# Single swaps in a minibinder against a Symbiobacterium glycolipid-binding domain

A tyrosine, flanked by a threonine and a histidine, stands out among the charged and small side chains on one group of target strands. The target is a glycolipid-binding domain-containing protein from Symbiobacterium thermophilum, possibly a single domain of it.

Target sequence: MRQTLRWAAVDSTETEELVLQTEGGGIVADAVVSGVQGGDGTDVTYHLELDPRWQVLRLSVTEGDREVDLTRDSRGTWRDAGGAVLPELQGCADVDISVTPFTNTLPIRRLQLAEGESAEIRVAYVQVPGLVLRPVRQRYTNLGGGRYRYEALDGGYTAVLSVDESGFVLEYPGRFRRLP

The starting design is a helical minibinder of 76 residues: MDRFLDRIDRLARKYPSRLRRFLRSVRTRLRVLAVRFPDATPSEVLEKLLRRFRIRGVKFSREQVRALRRVAKELR

Computed backbone of the complex, before any changes:
């Protein structure tokens, strides 16, 4: 099954087009993010592979000559492109790419929080531009009605996201809006 | 189209890391672009992608041009 998703940043020229494919019980997302501010003028592309429970199997992000290429095995071990273990990512359950709201759906679908329920998670954060990779702490709270509170615990940022019935972001106030 | 994208992935593994990254980006762009043109062949989608690069003034190295020609051959 194939679905397309599109977003625009609310205060810049950034736009995203994403193709989501579900096949054989796995999920694959391919996306192009154009108009990235502060970058080298190139688009950012990413490829994300998830298992049927929305757990990350592989992430590749490309920005010009830079790349992040990660795998996560069934024991939760993260490795780089050469197969070397990345111990700094131990305990990370999801990825988060700074120029897209798509990755906010990963914990929403994986955690399946009941209304009023919260969970603190550790995620592998990819900062764009620059493709700086680091672990961060986040909290998600299901507020009901398709609304989730997102908190970036290391920096104190918070937002209330609205999502559709599949958990894909409709509005990320101040950051992103879904396009038709 | 999916079969041709898989062939691009296999082809990319034969290249050094810089060209492999380039080909993987091309693969992702082809998948996204193909959604807009459901009746186009994979070769036609590649031609549309290359036209978009040309309009934006993107220039490729000799190595990148050679790799793109190998991709075009795989899509025929």
């Amino acid at each position: 099954m194939r679905q397309t998703l599109r977003w625009a940043a609310v205060d810049s020229t950034e736009t995203e087009e994403l193709v989501l494919q579900t096949e054989g019980g796995g999920i694959v997302a391919d996306a192009v993010v154009s108009g990235v501010q502060g970058g080298d003028g190139t688009d950012v592309t990413y490829h994300l592979e998830l298992d049927p429970r929305w757990q990350v199997l592989r992430l590749s992000v490309t920005e010009g000559d830079r790349e992040v290429d990660l795998t996560r095995d069934s024991r939760g071990t993260w490795r780089d492109a050469g197969g070397a273990v990345l111990p700094e990512l131990q305990g990370c359950a999801d990825v988060d790419i700074s120029v897209t709201p798509f990755t906010n759906t990963l914990p929403i679908r994986r955690l399946q929080l009941a209304e009023g329920e919260s969970a603190e998670i550790r995620v592998a954060y990819v900062q764009v531009p620059g493709l700086v990779l680091r672990p961060v702490r986040q909290r998600y709270t299901n507020l009901g009605g398709g609304r989730y509170r997102y908190e970036a615990l290391d920096g104190g940022y918070t937002a209330v996201l609205s999502v559709d019935e599949s958990g894909f972001v409709l509005e990320y106030p101040g950051r992103f809006r879904r396009l038709p | 189209m999916d079969r041709f994208l898989d062939r691009i992935d296999r082809l990319a593994r034969k290249y050094p890391s810089r060209l492999r990254r380039f080909l993987r980006s091309v693969r992702t762009r082809l998948r996204v672009l193909a959604v807009r043109f459901p009746d186009a062949t994979p070769s036609e989608v590649l031609e549309k992608l290359l036209r978009r690069f040309r309009i934006r003034g993107v220039k490729f190295s000799r190595e990148q041009v050679r790799a793109l020609r190998r991709v075009a051959k795989e899509l025929r």

Every structure and every verdict on binding here comes from calculation, and none from experiment. Each candidate is compared with its parent, the best design up to that point.

## Arg29→Glu

Arg29→Glu, in binder helix 2, has a negative predicted effect. The swap reverses a charge, but neither the candidate nor the starting design is placed reliably on the target, so no contact explains the result.

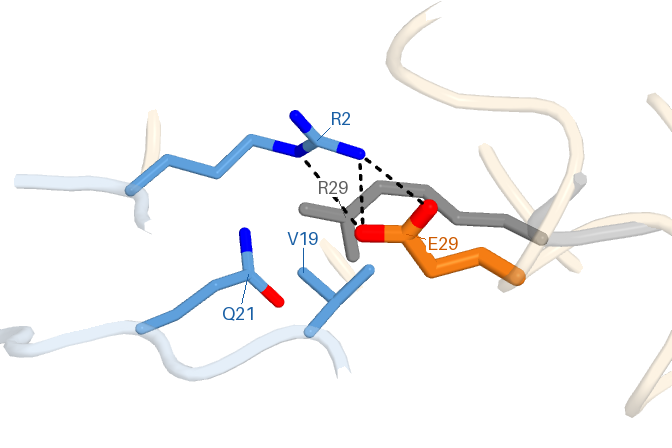
Arg29→Glu near target Arg2, Val19 and Gln21, with the old binder overlaid on the new pose, the old side chain gray, the new one orange and target residues blue. The close-ups each come from a single predicted structure, whose polar contacts are dashed; a bond that most other predictions lack is treated as absent in the text.

## Val32→Asn

With Val32→Asn in binder helix 2, predicted affinity falls. A polar amide replaces a small hydrophobic group, but the binding mode remains unresolved and the cause is unknown. Valine stays.

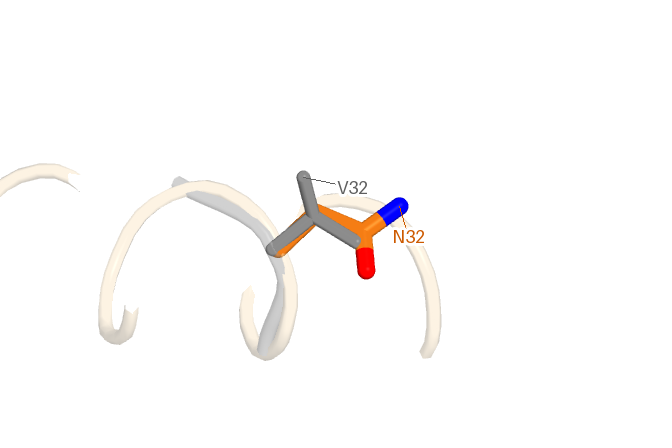
Val32→Asn, with the old binder overlaid on the new pose and no target residue near enough to draw.

## Arg31→Gln

Arg31→Gln is disfavored by the calculation. It removes a positive charge from helix 2, though without a dependable placement for either design the loss cannot be tied to a target partner.

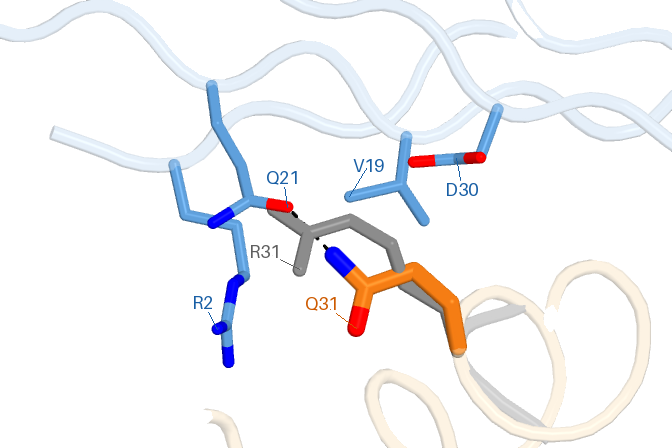
Arg31→Gln with target Arg2, Val19, Gln21 and Asp30.

## Val35→Ile

Val35→Ile comes out behind in the prediction. The swap adds one carbon to a branched side chain in helix 2, and the binder's position on the target is still uncertain.

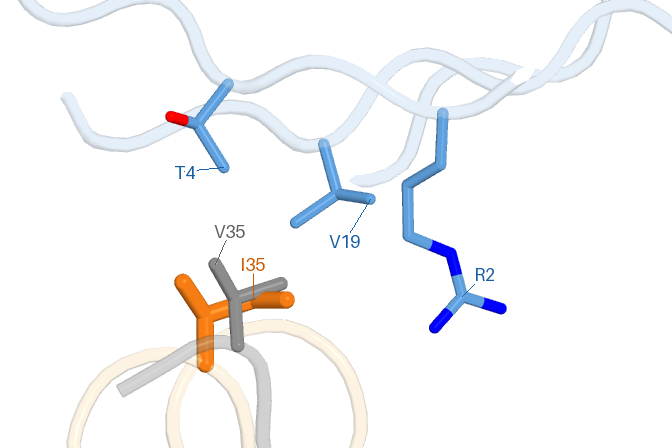
Val35→Ile with target Arg2, Thr4 and Val19.

## Arg21→Lys

Arg21→Lys leaves predicted affinity about level. This helix 2 swap preserves the positive charge and yields no well-defined complex. The starting design remains the parent.

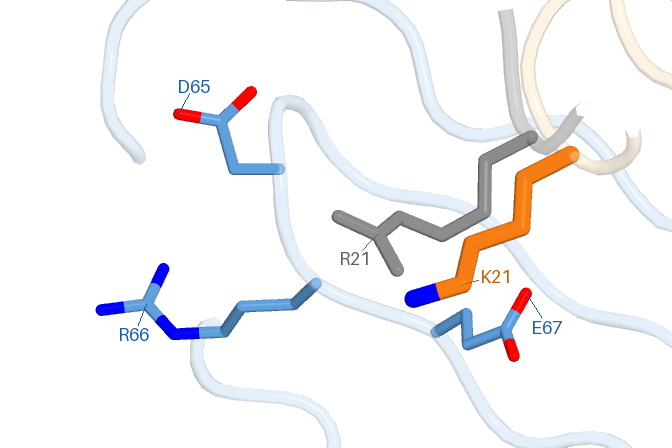
Arg21→Lys with target Asp65, Arg66 and Glu67.

## Val35→Ala

Val35→Ala has a large positive predicted effect and is carried forward. The binder, previously without a reliable placement, now lays helix 2 against the target's strands, with Ala35 only grazing target Thr4 and Val19.

So light a contact is unlikely to supply the gain itself. Since isoleucine does worse than valine and alanine far better, a reasonable inference is that space is tight here and a small side chain lets the helix settle. Alanine's strong preference for helices may also help.

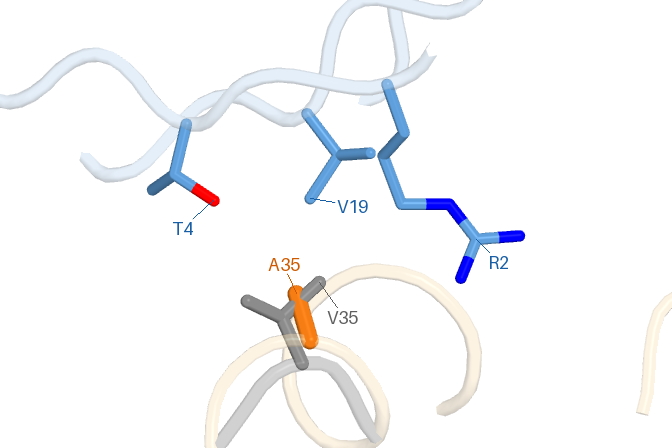
Val35→Ala with target Arg2, Thr4 and Val19.

## Asp2→Gln

Asp2→Gln, in helix 1, makes predicted affinity fall sharply. The parent's aspartate forms a salt bridge with target Arg2 and a hydrogen bond to target Gln21, whereas glutamine finds no lasting partner. The binder also shifts: its Arg21 leaves target Thr62, and its Arg31 moves away from the like-charged target Arg2. The carboxylate probably helps fix the binder's orientation, and it is retained.

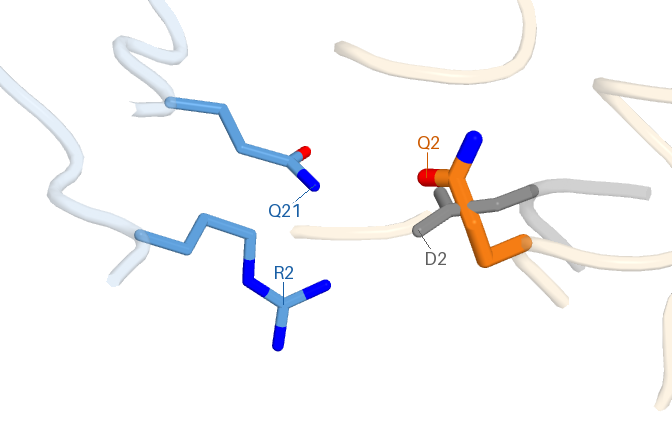
Asp2→Gln with target Arg2 and Gln21.

## Arg36→Lys

Arg36→Lys, in helix 2, is strongly disfavored by the calculation. Arginine rests against target Glu17, and lysine keeps that contact while adding a salt bridge to the same residue. The contacts do not account for the loss, and arginine stays.

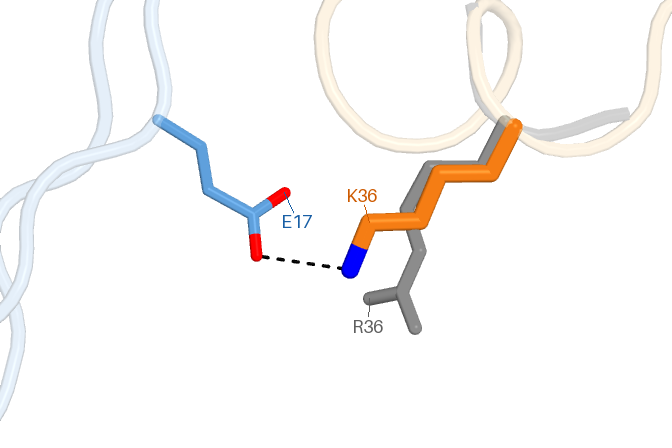
Arg36→Lys with target Glu17.

## Arg31→Pro

Arg31→Pro comes out far behind in the prediction. Although it lies near the positive target Arg2, the parent's arginine presses against target Val19 and Asp30, forms a salt bridge with that aspartate and donates a hydrogen bond to target Gln21. With proline, the binder no longer docks in a defined way.

Proline cannot make those polar contacts and probably distorts helix 2. The earlier loss with glutamine suggests that the arginine side chain matters as well as the backbone.

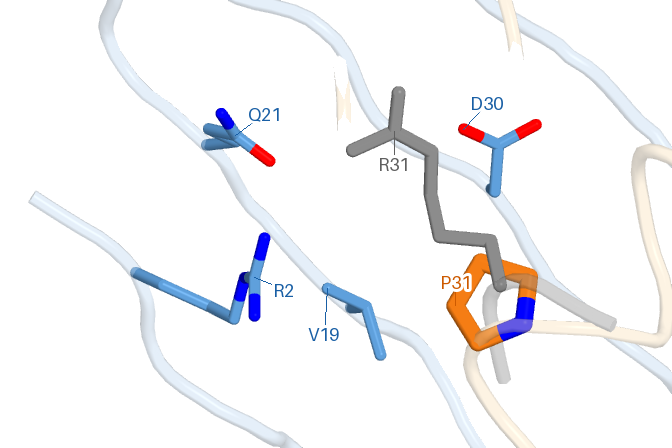
Arg31→Pro, with the candidate overlaid on the parent's pose beside target Arg2, Val19, Gln21 and Asp30.

## Arg56→Lys

The predicted effect of Arg56→Lys, in helix 3, is roughly neutral. Both side chains form a salt bridge with Asp43 in a target loop, so either positive group appears to serve. The parent keeps its arginine.

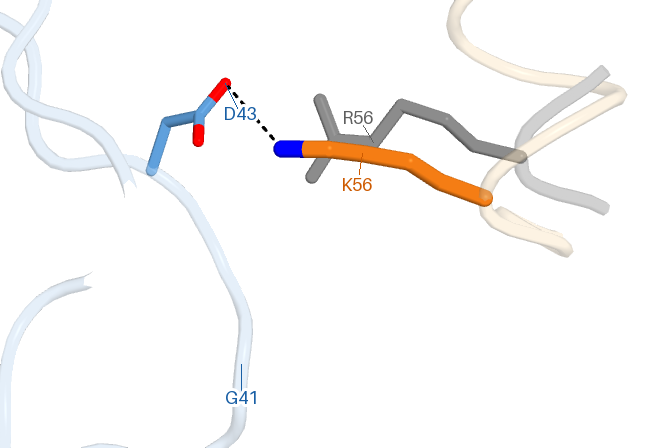
Arg56→Lys with target Gly41 and Asp43.

## Arg29→His

With Arg29→His, predicted affinity rises, and the candidate becomes the parent. Arginine at this helix 2 position forms a salt bridge with target Asp43 and leans on target Thr45. Histidine instead makes a hydrogen bond to that aspartate and sits against target Val32. Nearby, binder Thr28 gains contact with target Ala31, while binder Val32 loses contact with target Asp30.

A compact ring may fit the strands better while still offering Asp43 a polar partner. Glutamate would be expected to repel that aspartate, consistent with its earlier loss, although that candidate has no reliable structure to confirm this.

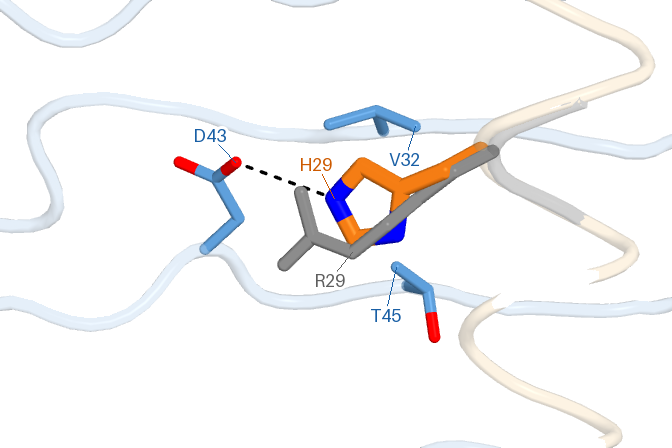
Arg29→His with target Val32, Asp43 and Thr45.

## Thr28→Ile

Thr28→Ile, in helix 2, is favored by the calculation and is kept. Threonine touches target Asp30, Ala31 and Thr45; isoleucine retains these and extends to target Tyr46 and His47. Binder Ser25 gains a hydrogen bond to target Thr45, while binder Arg24 gives up its salt bridge with target Glu67. The gain plausibly comes from a larger nonpolar side chain covering more of the strand surface while preserving threonine's branched shape.

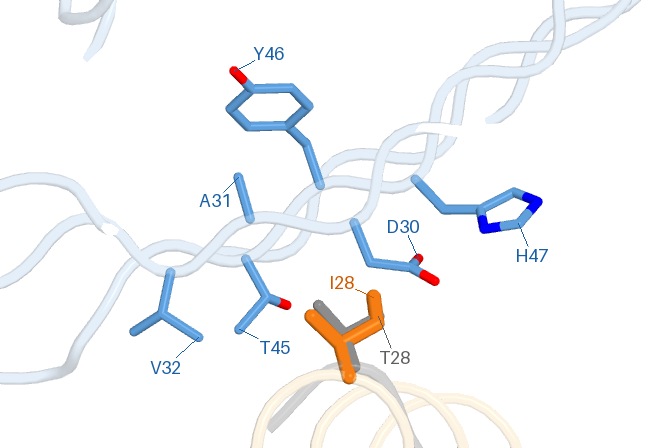
Thr28→Ile with target Asp30, Ala31, Val32, Thr45, Tyr46 and His47.

## Arg24→Lys

Arg24→Lys comes out about even in the prediction and is not adopted. Both versions of this helix 2 residue lie near the like-charged target Arg58. Lysine adds a hydrogen bond to target Ser60 and salt bridges with target Glu67 and Asp69. However, binder Arg21 loses its salt bridge with target Glu67, and binder Ser25 its hydrogen bond to target Thr45. The gains and losses may simply cancel.

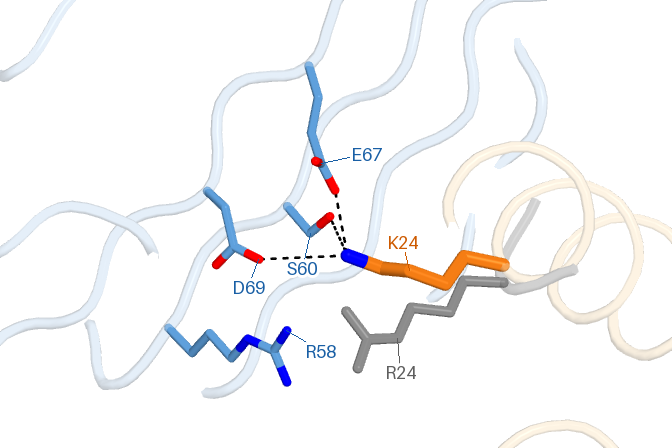
Arg24→Lys with target Arg58, Ser60, Glu67 and Asp69.

## Ile28→Met

Ile28→Met has a large negative predicted effect, so isoleucine stays. Methionine still meets target Asp30, Thr45 and His47 and picks up target Val32, but it loses target Ala31 and Tyr46. The hydrogen bond from binder Ser25 to target Thr45 disappears, as does the salt bridge from binder Arg27 to target Asp30.

Other changes fail to compensate: binder Ala35 settles against target Val19, binder Arg52 pairs with target Glu17, and binder Arg24 moves away from target Arg58. Threonine and isoleucine both branch next to the backbone, and that compact shape probably suits this spot better than a long, flexible chain.

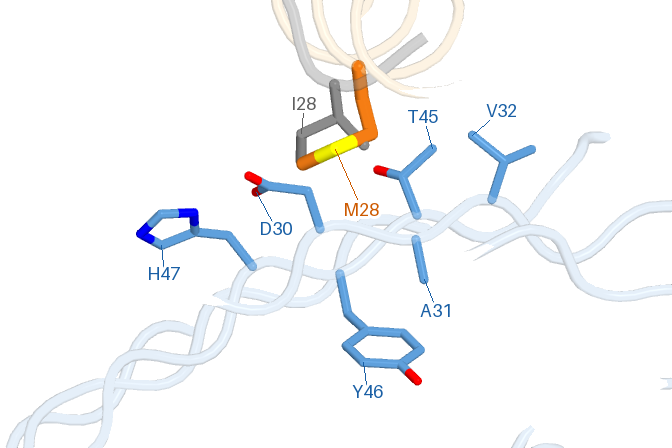
Ile28→Met with target Asp30, Ala31, Val32, Thr45, Tyr46 and His47.

## Arg56→Lys alongside Ile28 and His29

Repeated on the current parent, Arg56→Lys leaves predicted affinity essentially unchanged. Lysine again preserves arginine's salt bridge with target Asp43, which suggests that the two are interchangeable here. The swap is not carried forward.

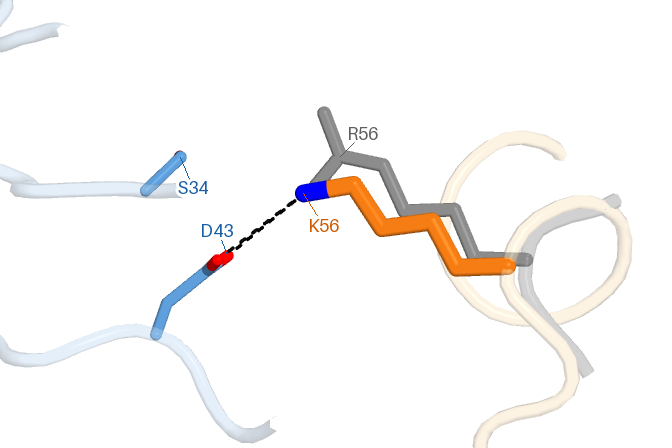
Arg56→Lys with target Ser34 and Asp43.

## Thr28→Ile + Arg29→His + Val35→Ala

The best design overall carries Thr28→Ile + Arg29→His + Val35→Ala, all in helix 2. It comes out far ahead of the starting design in the prediction, and its interface is modelled with confidence.

Final sequence: MDRFLDRIDRLARKYPSRLRRFLRSVRIHLRVLAARFPDATPSEVLEKLLRRFRIRGVKFSREQVRALRRVAKELR

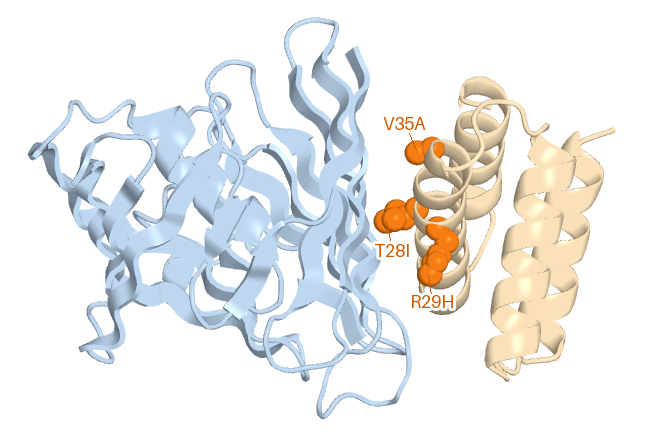
The whole final complex, with the target pale blue, the binder pale orange and side chains that differ from the start as orange spheres.

## What this target wants from a binder

The predictions favor a helix lying closely across the target's strands. At its center, binder position 28 does best with branched, nonpolar isoleucine, which spans target Asp30, Ala31 and Thr45 through His47. Position 29 favors histidine against target Val32, Asp43 and Thr45, and position 35 a side chain as small as alanine. Between them, binder Val32 supplies nonpolar contact with target Glu17, Ala31 and Val32.

Complementary charges surround this patch in the model. Binder Asp2 pairs with target Arg2, binder Arg27 and Arg31 with target Asp30, binder Arg36 with target Glu17, and binder Arg21 with target Glu67. Either arginine or lysine at binder position 56 serves target Asp43, and binder Ser25 adds a hydrogen bond to target Thr45.

In the binder, the calculations disfavor valine or isoleucine at 35, methionine at 28, glutamine at 2, proline at 31 and even the conservative lysine at 36. Glutamate at 29, glutamine at 31 and asparagine at 32 also fall behind, though only in designs whose placement is uncertain. Overall, predicted gains appear to follow side-chain fit, and an added salt bridge does not by itself raise predicted affinity.